Scientist: How does an antibody grip a surface where charged side chains, which are costly to strip of water, lie among aromatic and aliphatic patches? The target is a DUF4326 domain-containing protein: MSPKRVQRTRNTTPGMLPGAVYVGRPTKWGNPWRITPETNHAMPFGRGAVVHHITEDAILGHFAAADAAHWAVQAYRRDLTDELVAAARAELRGRDLACWCRLDQPCHGDVLLAIANDLEGQHV

The starting binder is an antibody Fv: VH: QVQLVQSGAEVKKPGASVKVSCKAFGYLFDLNITHWVRQAPGQGLEWVGWIILISGRTRYAQKFQGRVTMTRDTSISTAYMELSRLRSDDTAVYYCARPSSVHPGDGLFYWGQGTMVTVSS VL: DIQMTQSPSSVSASVGDRVTIACQASQSITYFVNWYQQRPGKAPQLLIYKISSRASGVPSRFSGSGSGTDFTLTINSLQPEDFATYYCQQSNPQSTTFGGGTKLEIK

Predicted complex (target, then binder):
């Protein structure tokens, strides 16, 4: 079986993700780019959200709420260090990766999965 | 290995429309945004817009607003760009391009081979 | 939109020369600047990302730098295969803009 992303939810039986590595915050794998819904009416995008860094006091931007997960993941991928890439290859290869993100939404776990298993280098 | 393969060259008359395709091989389709960039003969690169392939959301350069439509078919890993009401200054090579899923940054690491669109009377 | 003004529009140089290409933004860049090389008849190729990081397989003679509105690409010890056109790009998540290009020609 190819390694995959699995979703952790509050309805998941506790401890029932055997063999999966949790890659959410606060682990070193977590995405430091947080999505905060906006209460303002940013009409060009419908409902809005701010994607911002939890420790750097930095704002990536203001996006349509439906796109915010995509841009948070792009920021994660953009900011990857060689050290984290090497760690992912050493520690996450062949492992299922767990986080709270919905499986139908973009997630930094998908980036880690691709890096750890060299998916862009594989022939289809 | 990731590869982007585009549809063949097109010759169109002014006022017509053209639809260019870009099929992706060997990557996680749902992680990637696809950009469209054009280049008129002897000229520089000009960004047309992007599409988020998983959601279908788009952003177009102001110059193309109202004339360009980007779509995708996730079942065959293909993005499309349609440009309407063509004029002679739309003659260009049209490229699809996307960032890497595994390289840091947001640079356009993968490029299609380009599709020549010629608009002439 | 942020405009990117590239200079010079062309440069003649000899093998072994050091060449510097400038790209100036119409307002301060809060995202990244990327650089591309395009050989005649070919698609562009990513050269530099995140202002100063070389893409995979790019020789160490290429370097990028800059901040604010002023960005440069430097080629140390020019090689025959480096005669191409170079483009900068600012990578705003909402939109992106390319510079007008710099054609590097052999003297």

Colleague: All the structures and outcomes here are computed predictions, untested by experiment. H: and L: mark the binder's heavy and light chains, target residues have no prefix, and numbering is sequential along each chain. Each candidate is built on the reference, the best design so far, and compared with it.

Scientist: How would binding shift with the swap H:S101L?

Colleague: It would probably strengthen, so this becomes the reference. In CDR-H3, H:Ser101 hydrogen-bonds to Glu120 through both side chain and backbone. Leucine keeps the backbone bond and rests against Arg77 and Ala114. That packing seems to outweigh the lost hydroxyl bond.

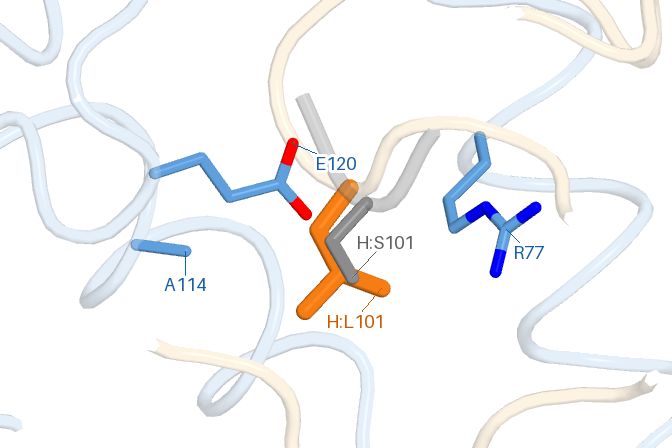
H:S101L, with the old side chain gray, the new one orange, and target Arg77, Ala114 and Glu120 blue. Each close-up shows one of several predicted models, with close polar atoms joined by dashes; the text goes by what most predictions agree on, which may be fewer bonds.

Scientist: After H:Y27F with H:S55R, does the binder hold on more or less avidly?

Colleague: Far less avidly, by prediction. In CDR-H1, H:Phe27 meets Glu120 instead of Ala114 and Leu119. In CDR-H2, H:Arg55 replaces a hydrogen bond to Asp67 with a salt bridge and reaches Ala66. H:Val2 also loses its backbone bond to Glu120. Neither swap can be blamed alone.

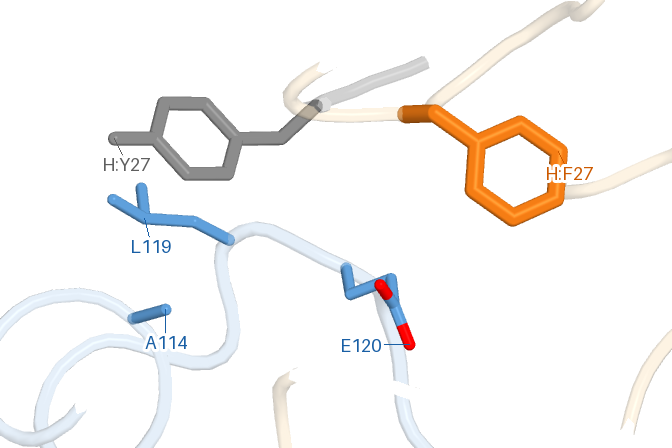
H:Y27F beside target Ala114, Leu119 and Glu120.

Scientist: Would H:R57N count as affinity-maturing?

Colleague: Yes, predicted affinity rises, and the swap is carried forward. This CDR-H2 position trades its salt bridge with helical Asp67 for a hydrogen bond, while H:His103 gains a backbone bond to Arg77. A short amide may engage the carboxylate at less cost than immobilizing a long arginine.

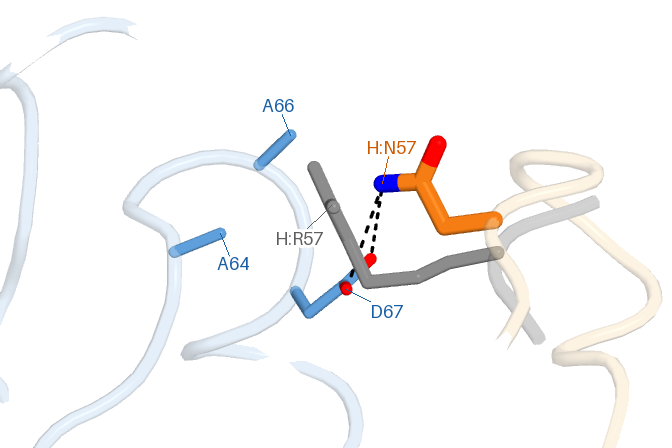
H:R57N near target Ala64, Ala66 and Asp67.

Scientist: Does the H:I54Y candidate bind more tightly or more loosely than the reference?

Colleague: Neither; it is expected to bind about as well, so the reference stands. Either side chain at this CDR-H2 position lies against Pro106 in a target loop, and the larger ring finds no new partner.

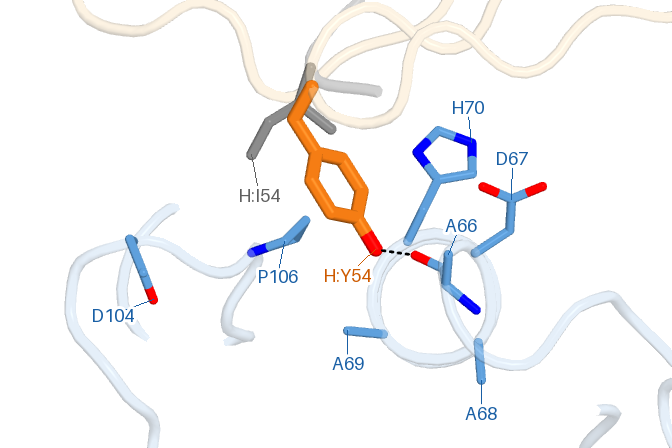
H:I54Y with target Asp67, His70, Asp104 and Pro106.

Scientist: How would binding respond to H:H103L?

Colleague: It would likely weaken greatly. In CDR-H3, the backbone bond to Arg77 gives way to leucine contact with Arg78. The whole binder shifts, separating H:Trp50 from Trp71 and H:Leu31 from Pro106. That displacement may matter more than the local exchange.

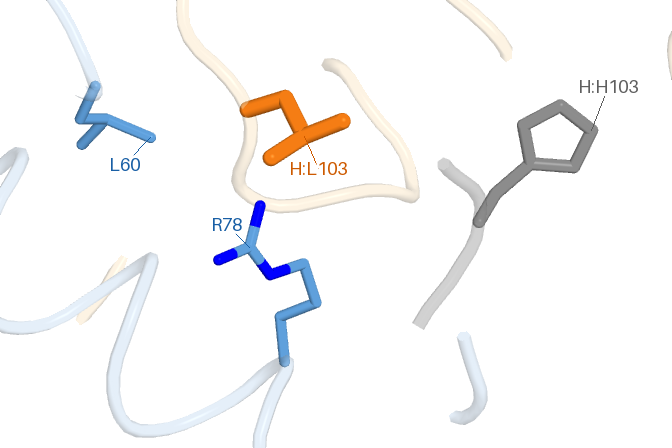
H:H103L near target Leu60 and Arg78, with the old binder laid onto the new pose.

Scientist: Is binding more or less avid after H:G105D?

Colleague: Apparently neither; modelled binding is about unchanged, and glycine stays. Aspartate preserves this CDR-H3 position's backbone bond to Arg77 but drops the one to Arg78, which suggests the latter is dispensable.

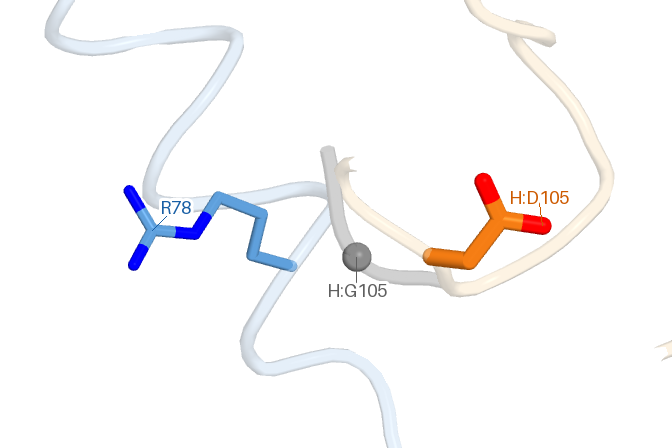
H:G105D beside target Arg78.

Scientist: Would H:G105R mature affinity?

Colleague: No, it erodes predicted affinity. Arginine also drops the Arg78 bond, though it lies along Arg77 and Leu80 and forms a salt bridge with Asp82. Meanwhile H:His103 loses its bond to Arg77, H:Pro104 leaves Leu80, and H:Tyr110 stops packing against Glu120. The new charge pair seems not to repay those losses.

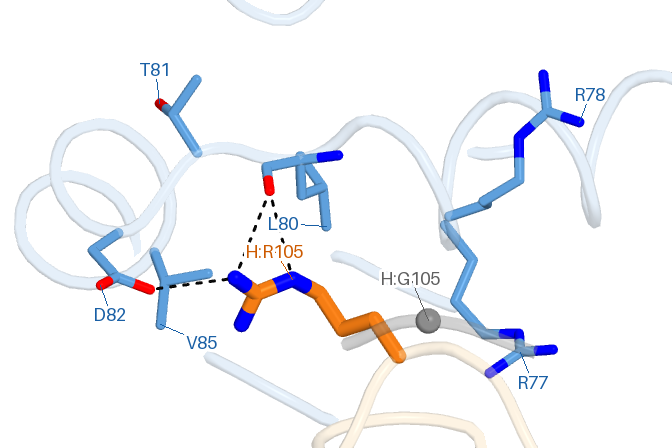
H:G105R with target Arg77, Leu80 and Asp82, the old binder superimposed on the new pose.

Scientist: Is binding tighter or looser with H:N57R and H:F109D together?

Colleague: Much looser in the prediction, which finds no reliable placement for the binder. In the reference, H:Asn57 bonds to Asp67 and H:Phe109 of CDR-H3 touches Gln122. Earlier designs dock with H:Arg57, so I suspect the change from aromatic ring to charge, though there are no new contacts to inspect.

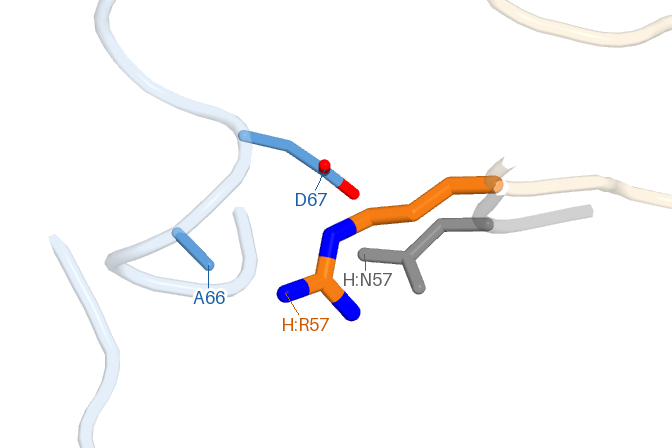
H:N57R near target Ala66 and Asp67.

Scientist: What would H:L31Y do to binding?

Colleague: It would probably not shift, and leucine stays. In CDR-H1, H:Leu31 touches Val73, Pro106 and Asp110, with a backbone bond to His70. Tyrosine keeps Pro106, but otherwise contacts Asp104 and bonds to the backbone of target Leu103. It looks like an even trade.

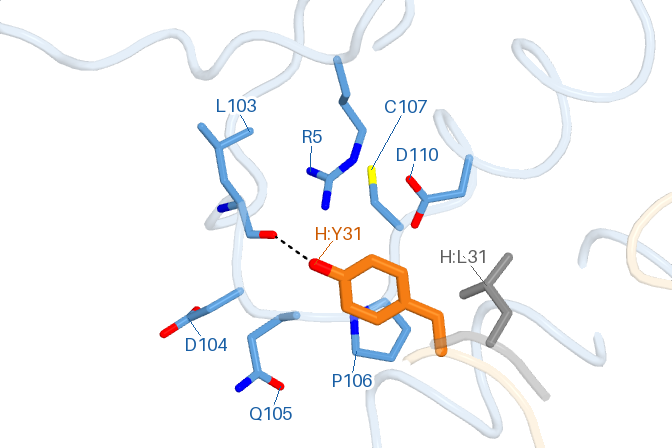
H:L31Y among target Leu103, Asp104, Pro106 and Asp110.

Scientist: After H:Y27F, H:F29V and H:S100G, is binding more or less avid?

Colleague: Far less avid, the model suggests. In CDR-H1, H:Phe27 keeps Leu119 but loses Ala114, and the smaller H:Val29 gives up Asp110. In CDR-H3, H:Gly100 retains the backbone bond to Arg77 but has no hydroxyl for Glu120. Every swap removes something, so their shares are unknown.

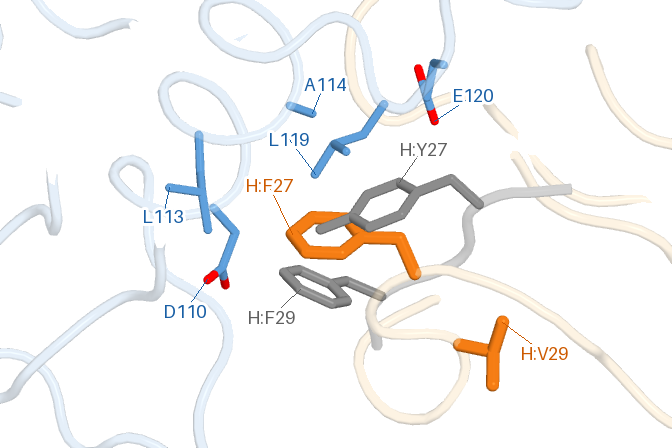
H:Y27F and H:F29V with target Asp110, Ala114, Leu119 and Glu120.

Scientist: Would combining H:I33T, L:F32Y and L:Q94Y be affinity-maturing?

Colleague: Yes, computed affinity improves, and all three enter the reference. In CDR-L3, L:Gln94 only grazes a target strand, whereas tyrosine lies against Gly61 and Phe63 and bonds to the His62 backbone. L:Tyr32 in CDR-L1 keeps a ring against Arg78, and H:Thr33 in CDR-H1 leaves Trp71 to brush His70. The strand contact is a plausible cause, but no candidate isolates it.

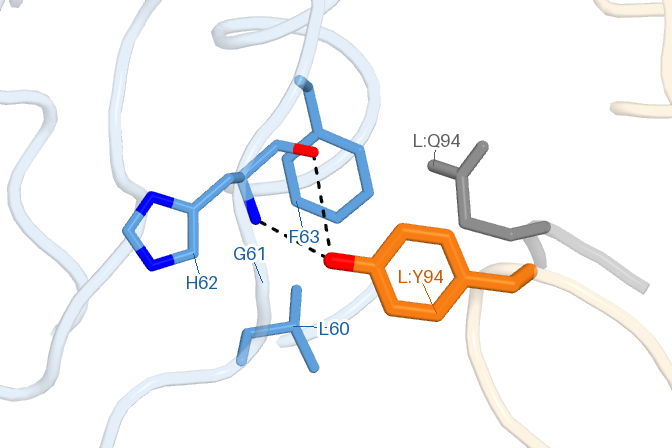
L:Q94Y beside target Leu60, Gly61, His62 and Phe63.

Scientist: Does H:D106T with H:Y110F bind more tightly or more loosely than that reference?

Colleague: More loosely, as modelled. Both sit in CDR-H3. Threonine gives up the aspartate's contact with Arg78, while phenylalanine still touches Glu120 but cannot hydrogen-bond to it, and loses Gln122. Removing a polar partner from either charged residue could explain the decline.

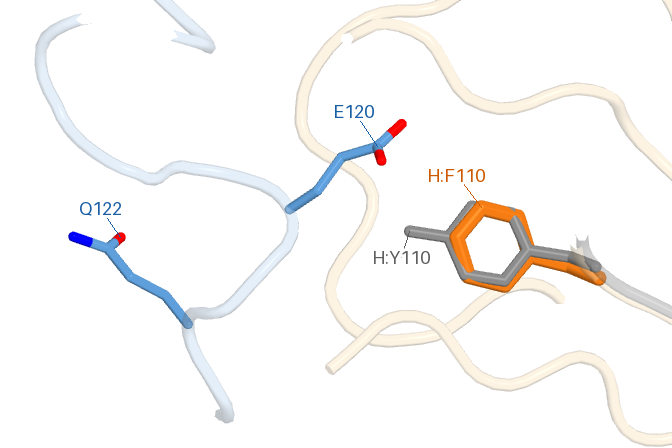
H:Y110F with target Glu120 and Gln122.

Scientist: How would binding change with H:I52Y?

Colleague: It would likely weaken sharply, with no dependable docking predicted. H:Ile52 in CDR-H2 nestles among Asp67, His70 and Trp71 on a helix. My inference is that tyrosine is too bulky for that space.

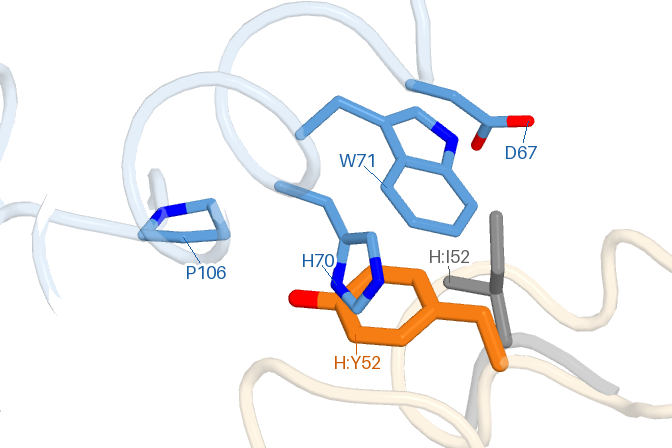
H:I52Y laid onto the earlier design's pose, near target Asp67, His70 and Trp71.

Scientist: Does it bind more or less avidly after H:V102H and H:P104I?

Colleague: Much less avidly, by prediction, and in a different orientation. H:Val102 sits against Ala114, Ile115 and Glu120, while histidine finds no lasting contact. H:Pro104 touches Leu80, while isoleucine meets Trp71, Gln74 and Arg78. CDR-H3 may need valine's compact nonpolar shape, proline's rigidity, or both.

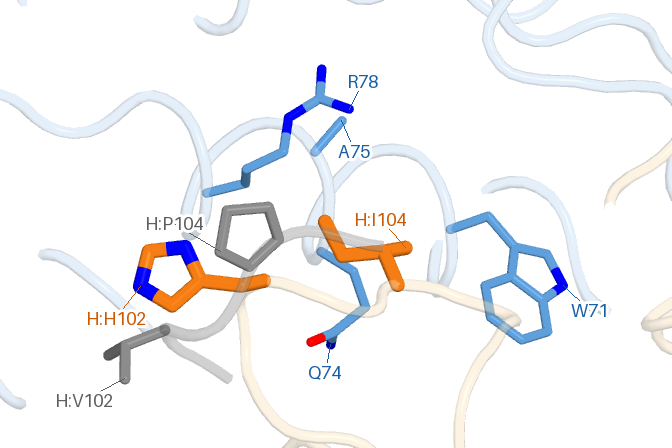
H:P104I and H:V102H near target Trp71, Gln74 and Arg78, with the old binder laid onto the new pose.

Scientist: Would H:H103L mature affinity in the present reference?

Colleague: No, predicted affinity again falls steeply. Here histidine only skims Arg77 and Val124, whereas leucine makes a backbone bond to Arg77 and touches His123, so local contacts don't explain the result. The binder shifts again, parting H:Tyr27 from Ala114 and Glu120, and H:Ile52 from Trp71. Histidine may help set the loop's shape.

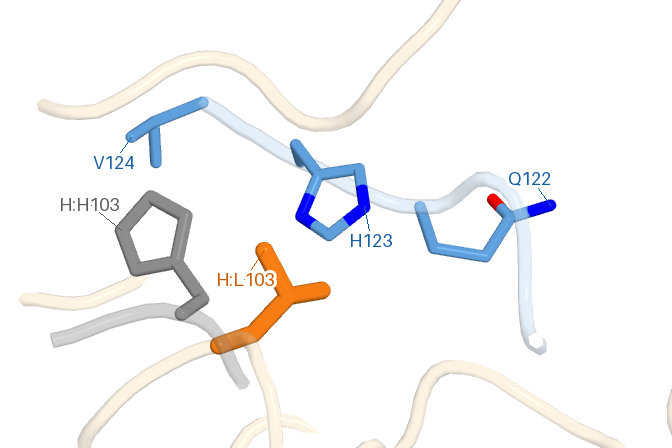
H:H103L beside target Gln122, His123 and Val124.

Scientist: With H:P99T and L:Y31S, is binding tighter or looser than the reference?

Colleague: Tighter, the model predicts, and both are kept. In CDR-H3, H:Thr99 preserves proline's packing against Arg77 and adds a hydrogen bond to it. In CDR-L1, L:Ser31 surrenders tyrosine's packing and hydrogen bond with Leu60. The Arg77 bond may outweigh that loss, but the swaps' effects cannot be separated.

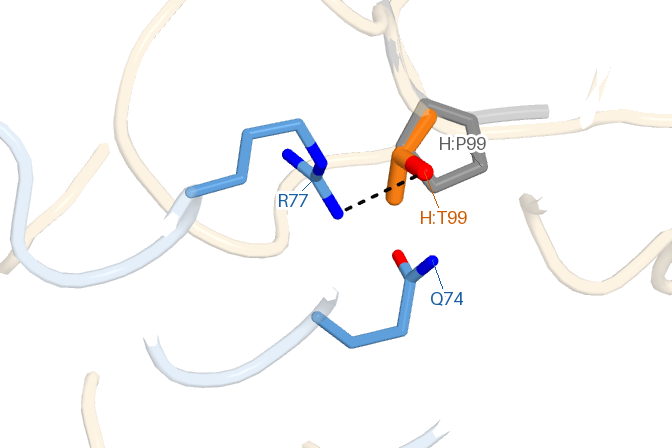
H:P99T with target Gln74 and Arg77.

Scientist: Which design is best overall?

Colleague: That candidate, which is predicted to bind far better than the start. It carries H:I33T, H:R57N, H:P99T, H:S101L, L:Y31S, L:F32Y and L:Q94Y: VH: QVQLVQSGAEVKKPGASVKVSCKAFGYLFDLNTTHWVRQAPGQGLEWVGWIILISGNTRYAQKFQGRVTMTRDTSISTAYMELSRLRSDDTAVYYCARTSLVHPGDGLFYWGQGTMVTVSS VL: DIQMTQSPSSVSASVGDRVTIACQASQSITSYVNWYQQRPGKAPQLLIYKISSRASGVPSRFSGSGSGTDFTLTINSLQPEDFATYYCQQSNPYSTTFGGGTKLEIK

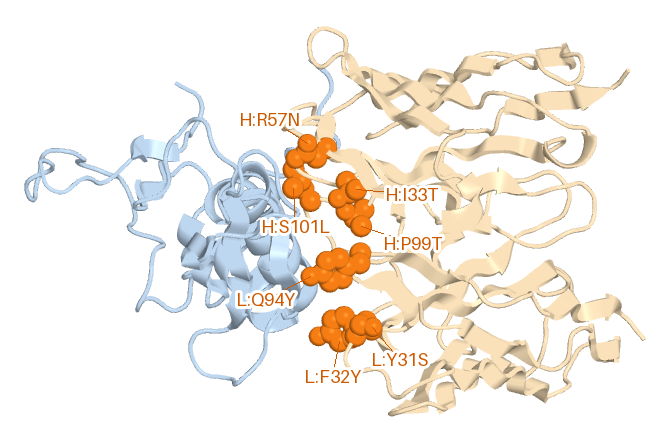
The final complex, with the target pale blue, the binder pale orange, and side chains that differ from the start as orange spheres.

Scientist: So what does this target want from a binder?

Colleague: The predictions favor a CDR-H3 that hydrogen-bonds to Arg77 and Glu120, using its backbone along with H:Thr99, H:Ser100 and H:Tyr110, while nonpolar H:Leu101, H:Val102 and H:Pro104 cover Ala114, Ile115 and Leu80. At the helix bearing Asp67, they favor compact H:Ile52 beside short, polar H:Ser55 and H:Asn57. Aromatic rings appear to suit the flanks, with H:Tyr27 at Ala114, H:Phe29 at Asp110, L:Tyr32 at Arg78 and L:Tyr94 along the strand, though that evidence comes from combined swaps.

They tolerate tyrosine at H:31 and H:54, and aspartate at H:105, without gain. They argue against tyrosine at H:52, leucine in place of H:His103 and, less certainly, aspartate at H:109 or removal of the hydroxyls facing Glu120. Arginine salt bridges bring no predicted advantage in these candidates; short hydrogen-bonding groups and packing that preserves the binder's orientation fare better.